# Side-chain requirements of a minibinder against an archaeal GINS protein

A site that mixes exposed hydrocarbon with polar groups poses a chemical problem: a binder must shield the nonpolar surface from water while replacing the hydrogen bonds that water provides to the rest. The target here, an archaeal GINS subunit domain-containing protein, offers such a site, formed from helices, an adjoining loop and the end of its chain. The starting binder is a helical minibinder of 63 residues. All structures and binding effects described here are computed, and none is measured.

Target sequence: MEDEKFDIKAEYNKLKHKLPKFDDLDGEFELSAANIKDNNFLIRNIRRRLNDKVIFYCRIIEGLLYPNQSSFIGMVEVKAFNEQEKQKISKLYKKLMEYERESLNIDVNPDEKKDAEFINNLFKEWKKFKEEMITISKKMKDAWHLEEKEEKDVYFG

Starting binder sequence: MTLHQRLLAYLIEEVRARGGMTAQEVYDVAREWLRANGEDFDVILPEDERRGLRVLLAMEFFQ

Predicted structure:
Amino acid sequence: MEDEKFDIKAEYNKLKHKLPKFDDLDGEFELSAANIKDNNFLIRNIRRRLNDKVIFYCRIIEGLLYPNQSSFIGMVEVKAFNEQEKQKISKLYKKLMEYERESLNIDVNPDEKKDAEFINNLFKEWKKFKEEMITISKKMKDAWHLEEKEEKDVYFG
Amino acid sequence: MTLHQRLLAYLIEEVRARGGMTAQEVYDVAREWLRANGEDFDVILPEDERRGLRVLLAMEFFQ
């Protein structure tokens, strides 16, 4: 029977790999809320949880880099970004995709040392990625501020 | 360029040439342009697409 009490923080602290402090990692990646209920493959499941956030950022960015240009709605948020900003977003996307593909490589060829390396490397860069995403999401939101409420009152020029 | 990109570019130039346009004037011009290009305004520009077009034109002319 499984242990009726699973303390993810306590089990994380027992791991023999060099890792970030649990509270710092949990604050960014919500490990306590994840559906991790025992210590079987614990470090692997933590790496996968981190990768879920990487995938989430990638999906947002893909809408900006590869927009539906057969829809005016699809074009709105893209127009808020100039070419220099799009180049910066493309570089961020490449970095995030490299992490996602490394996570896939570890899924195909499991290695707990590589799980730990992934966690440490991603966490080290995460503040920068998050700050870039905060800026991106604010501009996406602000693109919609220019909408007029009544068609008859709208004038361009 | 897609149909939508061509229409947007055309409307931007028309707004500049006229020194400004109302939303209704934009739709009237778009309807004529789409007809000339073998397209149906009601198919290409339902309400939600007209909203997107208004935002795009606002980004061009209100900034």
């Amino acid at each position: 029977m499984e242990d009726e009490k699973f303390d993810i923080k306590a089990e994380y602290n027992k791991l023999k790999h060099k890792l970030p402090k649990f509270d710092d990692l949990d604050g960014e990646f919500e490990l306590s809320a994840a559906n991790i209920k025992d210590n079987n493959f614990l470090i692997r499941n933590i790496r996968r949880r981190l990768n879920d956030k990487v995938i989430f950022y990638c999906r947002i960015i893909e809408g900006l880099l590869y927009p539906n240009q057969s829809s005016f709605i699809g074009m709105v948020e893209v127009k808020a970004f100039n070419e220099q900003e799009k180049q910066k977003i493309s570089k961020l996307y490449k970095k995030l995709m490299e992490y996602e593909r490394e996570s896939l490589n570890i899924d195909v060829n499991p290695d707990e040392k590589k799980d730990a390396e992934f966690i440490n490397n991603l966490f080290k860069e995460w503040k920068k990625f998050k700050e870039e995403m905060i800026t991106i999401s604010k501009k996406m939101k602000d693109a919609w501020h220019l909408e007029e409420k009544e068609e008859k009152d709208v004038y361009f020029g | 360029m897609t149909l939508h990109q061509r229409l947007l570019a055309y409307l931007i130039e028309e707004v500049r040439a006229r020194g400004g346009m109302t939303a209704q004037e934009v739709y009237d011009v778009a309807r004529e342009w789409l007809r000339a290009n073998g397209e149906d305004f009601d198919v290409i520009l339902p309400e939600d697409e007209r909203r997107g077009l208004r935002v795009l034109l606002a980004m061009e002319f209100f900034q």

Each trial mutates the current lead, initially the starting binder, and is compared with it.

Trial 1. Tyr27Lys replaces a ring in the binder's second helix that rests against target Glu151. Relative to the current lead, the predicted interaction is neither stronger nor weaker. The lysine scarcely reaches Glu151, so the opposite charges apparently gain little from each other. Tyr27 stays.

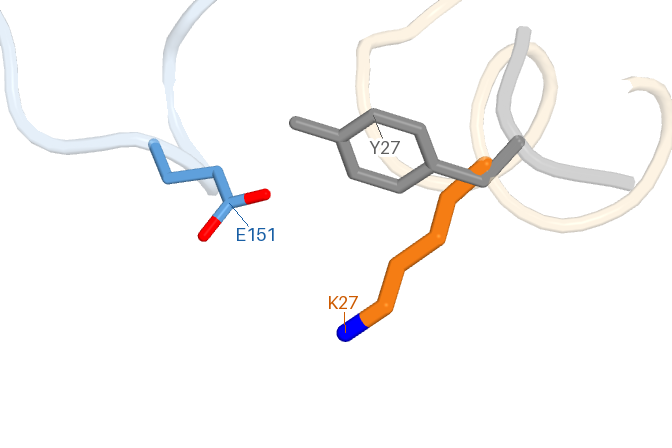
Tyr27Lys beside target Glu151, with the old side chain in gray, the new one in orange and the target in blue. These views use one predicted model apiece and draw its polar contacts as dashes; the discussion ignores those that don't recur across predictions.

Trial 2. His4Leu, Ala23Trp, Arg51Ala and Leu56Met are made together. In the first helix, His4 hydrogen-bonds to the backbone of target Ser70 and touches Ser71 and Phe72; in the second, Ala23 pairs its backbone with that of target Val154. In the third, Arg51 forms a salt bridge with target Glu147, and Leu56 lies against target Phe72, Met75, Val76 and Lys79. This binder is predicted to underperform the current lead by a wide margin. It has no reliable placement on the target, and the loss cannot be assigned to any one mutation.

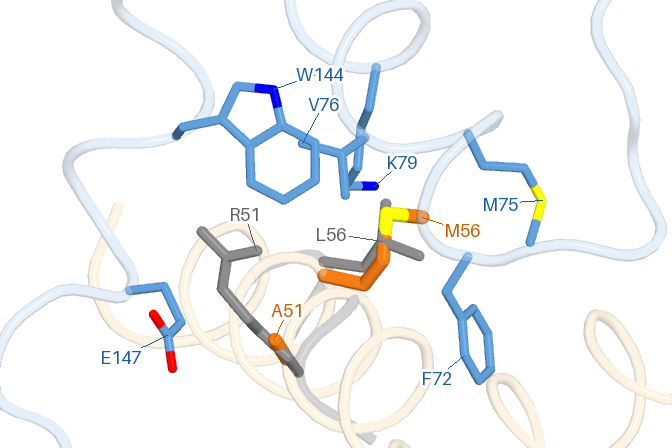
Leu56Met and Arg51Ala with target Phe72, Met75, Val76, Lys79, Trp144 and Glu147.

Trial 3. This trial combines Thr2Tyr, Gly19Phe, Arg54Lys and Met59Ile. Among the binder's loop residues, Thr2 hydrogen-bonds to the backbone of target Gln69 and Gly19 grazes target Tyr155. In the third helix, Arg54 ion-pairs with target Glu151 and leans on Phe156, while Met59 meets target Val76, Lys79 and Ala143. The variant should bind far less avidly than the current lead. Its bound arrangement is uncertain; the shorter reach of lysine and the branching of isoleucine are possible causes, neither tested alone.

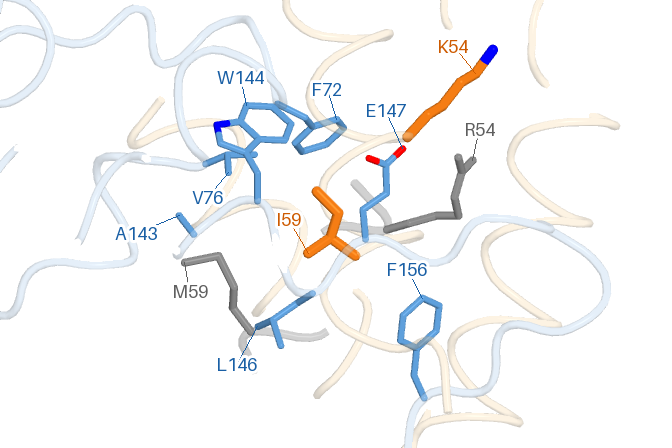
Arg54Lys and Met59Ile, laid onto the earlier design's pose, near target Val76, Ala143, Glu147 and Phe156.

Trial 4. The mutations are Glu49Ile, Arg50Leu, Leu56Arg and Gln63Lys. Glu49, in the third helix, hydrogen-bonds to target Ser71 and the Phe72 backbone, and Arg50 forms a salt bridge with target Glu151. Leu56 covers the patch around target Met75 and Val76, whereas the terminal Gln63 has no lasting contact. With these changes, affinity will probably fall sharply. No dependable complex emerges. Removing polar partners and placing a charge on a largely nonpolar patch could each be costly.

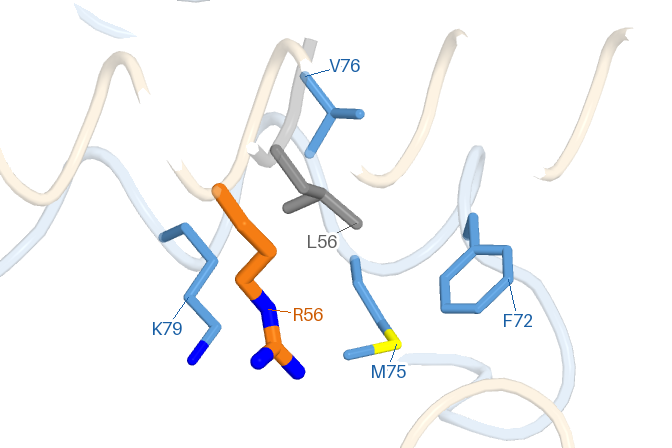
Leu56Arg, laid onto the earlier design's pose, with target Phe72, Met75, Val76 and Lys79.

Trial 5. Val55Ile lengthens a third-helix side chain that sits against target Val76, Trp144 and Glu147. Modelled binding rises. Isoleucine keeps the same neighbours, while binder Asp48 loses contact with target Ile73. The contacts alone do not explain the gain, but the extra carbon may fill the space more closely while preserving valine's branched shape. This variant becomes the current lead.

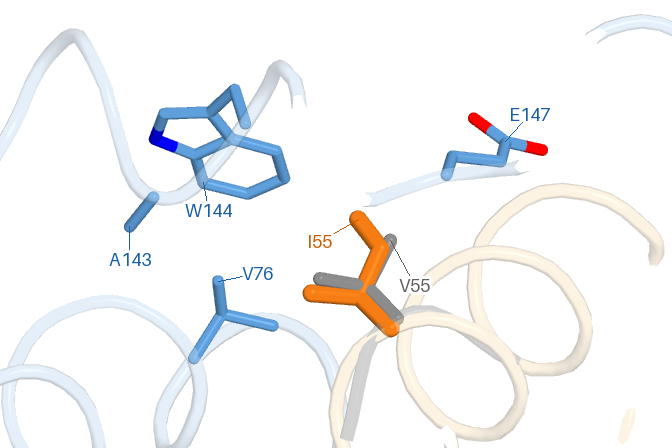
Val55Ile among target Val76, Ala143, Trp144 and Glu147.

Trial 6. Val15Ile makes the same substitution in the first helix, where the valine touches target Phe156. The binder ends up with about the same predicted affinity. Isoleucine still meets Phe156, and binder Ala23 loses its packing against target Val154. Either side chain seems adequate beside this ring, and Val15 is retained.

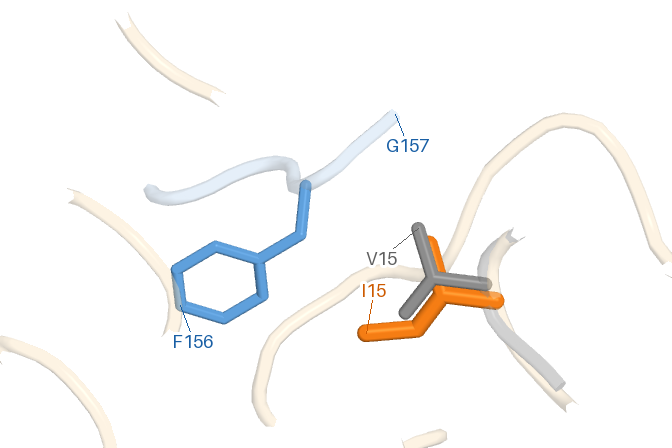
Val15Ile next to target Phe156 and Gly157.

Trial 7. His4Arg, Tyr27Lys, Ile55Met and Phe61Gln are introduced at once. His4 adjoins target Ser70 to Phe72, Tyr27 now hydrogen-bonds to target Glu151, Ile55 contacts target Val76, Trp144 and Glu147, and Phe61, late in the third helix, rests on target Gly157. Relative to the current lead, the computed interaction is much weaker, with no trustworthy binding geometry. Because Tyr27Lys was neutral alone, suspicion falls on the other mutations or on the combination.

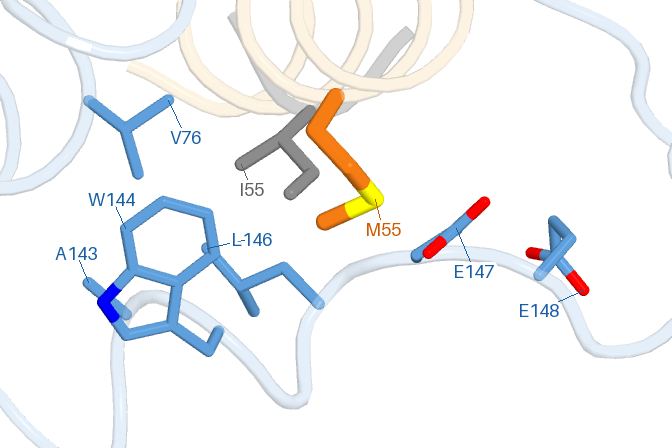
Ile55Met, laid onto the earlier design's pose, near target Val76, Trp144, Leu146 and Glu147.

Trial 8. Glu49Leu exchanges the carboxylate that hydrogen-bonds to target Ser71 and the Phe72 backbone for a hydrocarbon of similar size. This binder is predicted to fall far short of the current lead, and it cannot be placed with confidence. A carboxylate can accept hydrogen bonds from a serine hydroxyl and from exposed amides at the start of a helix, whereas leucine cannot. Glu49 therefore appears to be an anchor, whose loss might also account for trial 4.

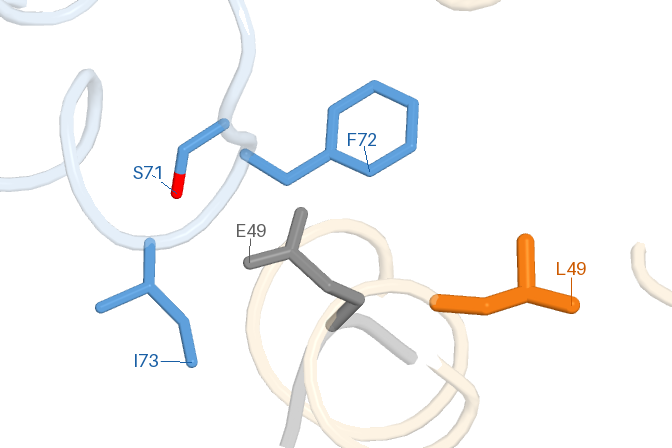
Glu49Leu facing target Ser71, Phe72 and Ile73.

Trial 9. Gln24Arg alters a second-helix residue with no persistent target contact. The variant should bind about as avidly as the current lead. The arginine also stays clear of the target, which probably explains the indifference. Elsewhere, binder Gly19 gains a backbone hydrogen bond to target Tyr155, Ala23 loses packing on target Val154, and Glu47 is no longer near the like charge of target Glu151. The mutation is not kept.

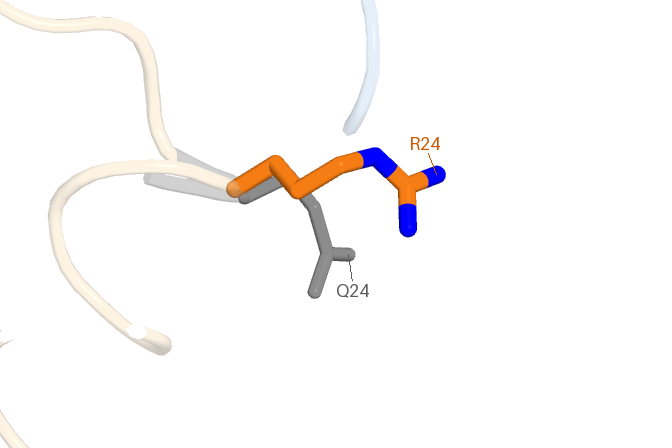
Gln24Arg, with no target residue close enough to be drawn.

Trial 10. Leu57Ile moves the branch point of a third-helix side chain that contacts target Phe156. Affinity will probably stay where it is. Isoleucine maintains the contact, and binder Ala58 now also meets the ring, suggesting that either isomer supplies enough nonpolar surface. Leu57 remains.

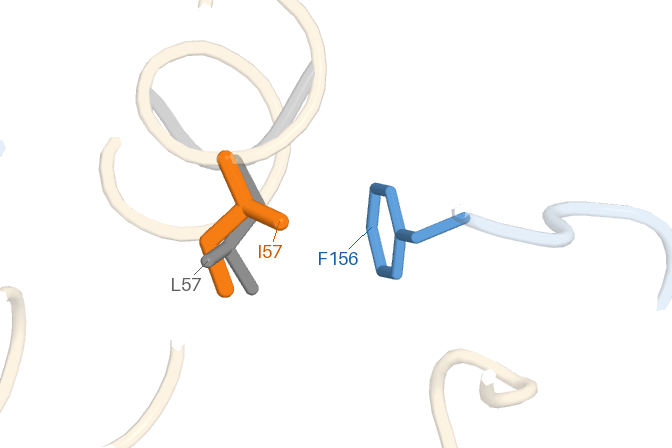
Leu57Ile against target Phe156.

Trial 11. Met1Pro, His4Lys, Gln5Met and Gly52Ala are combined. Met1 has no regular partner, His4 bonds to the target Ser70 backbone, Gln5 in the first helix hydrogen-bonds to target Gln69, and Gly52 in the third only skims target Phe72, Ile73 and Val76. Binding rises in the model. Pro1 remains free and both hydrogen bonds disappear, but Lys4 lies along target Ser71 and Phe72, Met5 reaches Phe72 and Met75, and Ala52 meets Phe72 and Ile73. Binder Thr2, Leu8 and Asp48 gain contacts with target Ser70, Phe72 and Ile73, respectively. Fuller burial of Phe72 is a plausible cause, and alanine also favors a helix more than glycine does, although no single mutation can be credited. All four pass into the current lead.

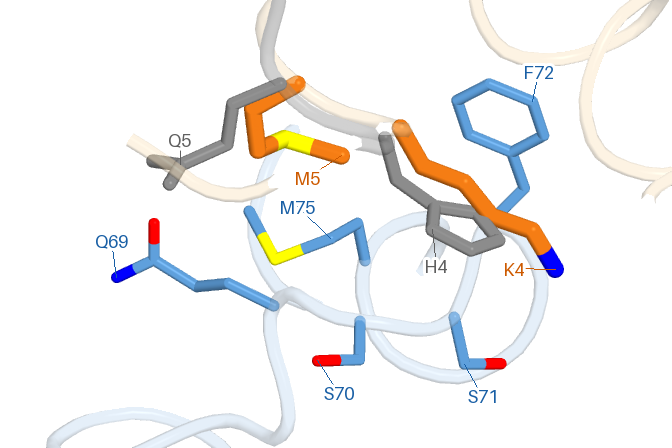
His4Lys and Gln5Met with target Gln69, Ser70, Ser71, Phe72 and Met75.

Trial 12. Leu53Trp enlarges a third-helix residue that presses on target Phe72. The binder ends up with much poorer predicted binding. Tryptophan still touches the ring, but binder Leu7 and Leu8 lose it, and Asp48 leaves target Ile73. New hydrogen bonds from binder Lys4 and Arg51 to the target backbone evidently do not compensate. The indole probably crowds out the smaller side chains that enclose Phe72.

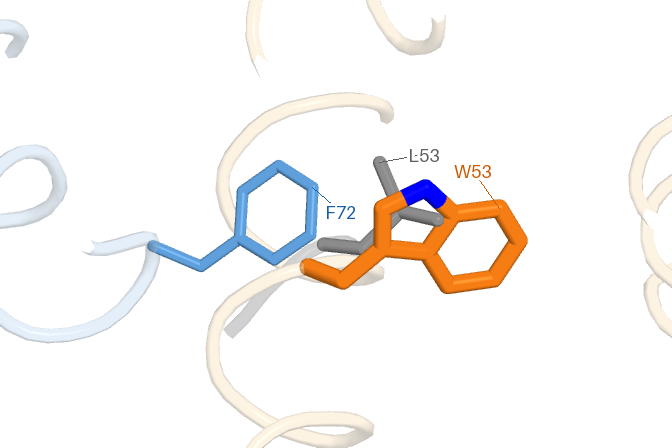
Leu53Trp beside target Phe72.

Trial 13. Val26Trp places an indole in the second helix, where valine contacts target Phe156. Relative to the current lead, the predicted interaction is weaker. Trp26 retains Phe156, but binder Tyr27 loses its hold on target Glu151, and Arg54 stops packing there and, with Arg51, forms salt bridges to target Glu147. The added bulk seems to shift the binder into a less favorable position.

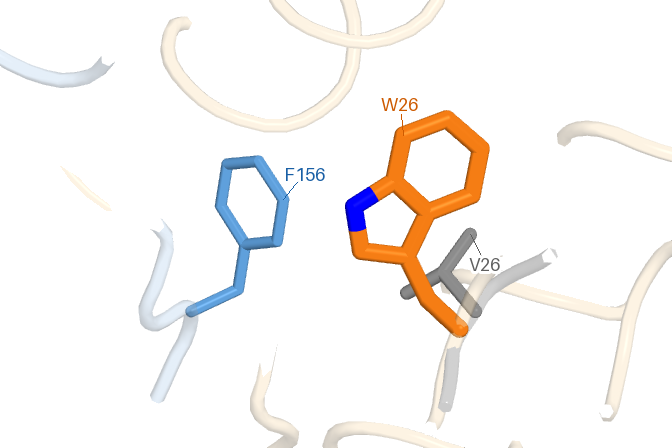
Val26Trp beside target Phe156.

Trial 14. Glu49Ala, Arg51Lys, Ile55Thr and Met59Leu all lie in the third helix. In the current lead, Glu49 bonds to target Ser71 and the backbones of Phe72 and Ile73, and Arg51 pairs with target Glu148. Ile55 touches target Val76, Trp144 and Leu146, and Met59 touches Val76, Lys79 and Ala143. This binder is predicted to perform far worse than the current lead, and it settles into no credible pose. Loss of the Glu49 carboxylate may suffice, as in trial 8, so little can be inferred about the other mutations.

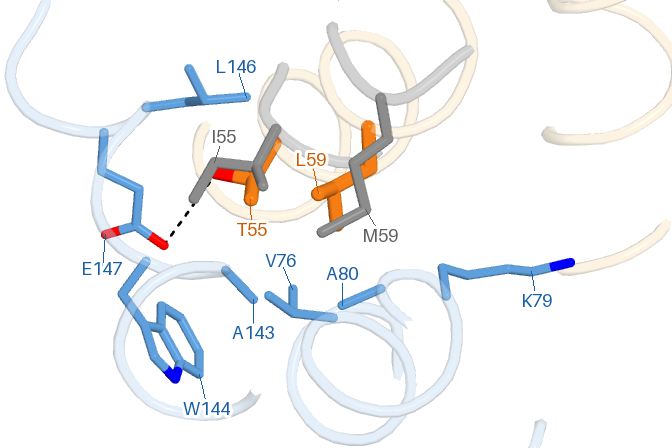
Met59Leu and Ile55Thr with target Val76, Lys79, Ala143, Trp144 and Leu146.

Trial 15. This trial joins Thr2Ser, Met5Gln, Thr22Phe and Val26Phe. Thr2 contacts target Gln69 and Ser70, Met5 covers target Phe72 and Met75, the loop residue Thr22 touches target Tyr155, and Val26 touches target Phe156. The variant should bind much less avidly than the current lead. Ser2 keeps the bond to the Gln69 backbone but loses the packing, and Gln5 trades Phe72 for Gln69. The new phenylalanines keep their predecessors' partners, yet binder Tyr27 and Arg54 withdraw from target Glu151 as in trial 13. That recurrence suggests bulk at position 26 contributes, perhaps alongside reduced cover of Phe72.

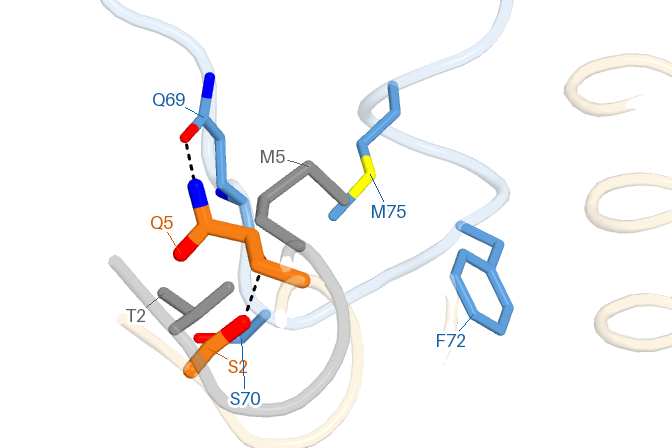
Met5Gln and Thr2Ser near target Gln69, Ser70, Phe72 and Met75.

Trial 16. Pro1Met, Lys4His and Ile55Val restore starting residues and are accompanied by Phe62Asn. Pro1 is free, Lys4 touches target Ser71 and Phe72, Ile55 spans target Val76, Trp144 and Leu146, and Phe62, in the binder's tail, rests on target Tyr155 and Phe156. Affinity will probably be little changed. His4 adds target Ser70, Val55 keeps only Val76, binder Ala52 reaches target Trp144, and Asn62 hydrogen-bonds to the target Tyr155 backbone. Gains may be offsetting losses, and the current lead stands.

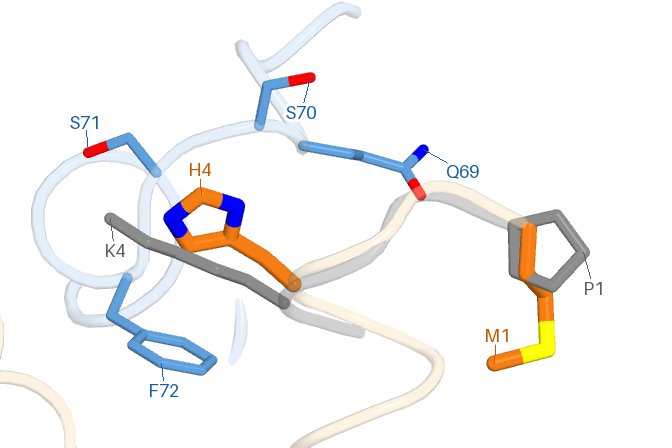
Lys4His and Pro1Met with target Gln69, Ser70, Ser71 and Phe72.

Trial 17. The mutations are Lys4Leu, Gly19His, Arg51Tyr and Phe62Trp. Lys4 lies along target Ser71 and Phe72, Gly19 brushes target Tyr155, Arg51 ion-pairs with target Glu148, and Phe62 contacts target Tyr155 and Phe156. Computed binding rises. Leu4 keeps the same partners, His19 makes a backbone hydrogen bond to Tyr155, and Tyr51 exchanges the salt bridge for packing on target Leu146. Trp62 has no stable contact, and binder Glu49 stops packing on Phe72 while keeping its hydrogen bonds. Added nonpolar burial and the new bond may both help, but their shares are unresolved. Leu4, also present in trial 2, is evidently acceptable in this setting. All four mutations are carried forward.

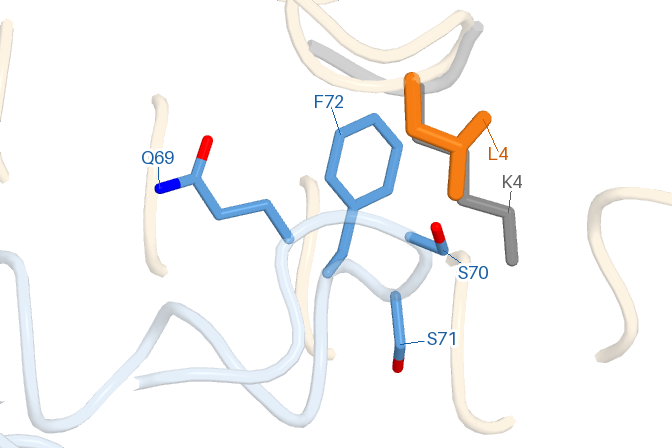
Lys4Leu alongside target Gln69, Ser70, Ser71 and Phe72.

The best design overall is that of trial 17, which has a confidently modelled interface and is predicted to bind far better than the starting binder. It carries Met1Pro, His4Leu, Gln5Met, Gly19His, Arg51Tyr, Gly52Ala, Val55Ile and Phe62Trp.

Final binder sequence: PTLLMRLLAYLIEEVRARHGMTAQEVYDVAREWLRANGEDFDVILPEDERYALRILLAMEFWQ

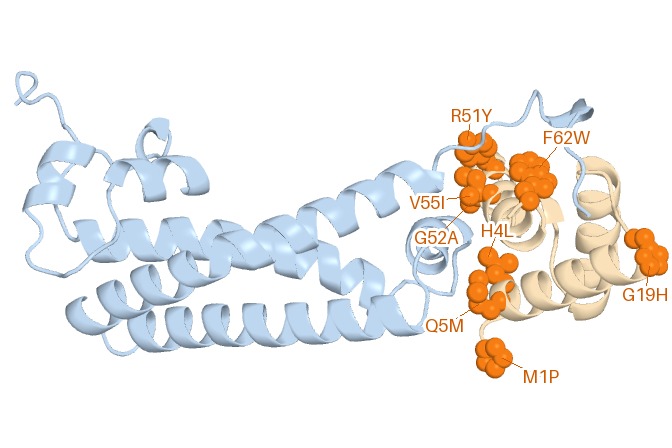
The final complex, with the target in pale blue, the binder in pale orange and the side chains that differ from the start as orange spheres.

The predictions favor a binder that surrounds target Phe72 with small or medium nonpolar side chains, here Leu4, Met5, Leu7, Leu8, Leu45, Ala52, Leu53 and Leu56, and that holds the start of the same target helix with the Glu49 carboxylate. Isoleucine is preferred at binder position 55, against target Val76, Trp144 and Leu146. Binder Leu56 and Met59 extend this nonpolar face, although neither is tested alone.

At the target's tail, the predictions favor aliphatic side chains at binder positions 15, 26 and 57 around Phe156. The modelled interface also retains backbone hydrogen bonds from binder residues 19, 21 and 23 to that tail, and a salt bridge from binder Arg54 to target Glu151. Binder positions 24 and 27 tolerate the basic residues tried, and position 51 needs no salt bridge in the final design. The changes to avoid are a nonpolar residue at position 49 and bulky aromatic rings at positions 26 and 53, which keep their own contacts but appear to displace those of their neighbours.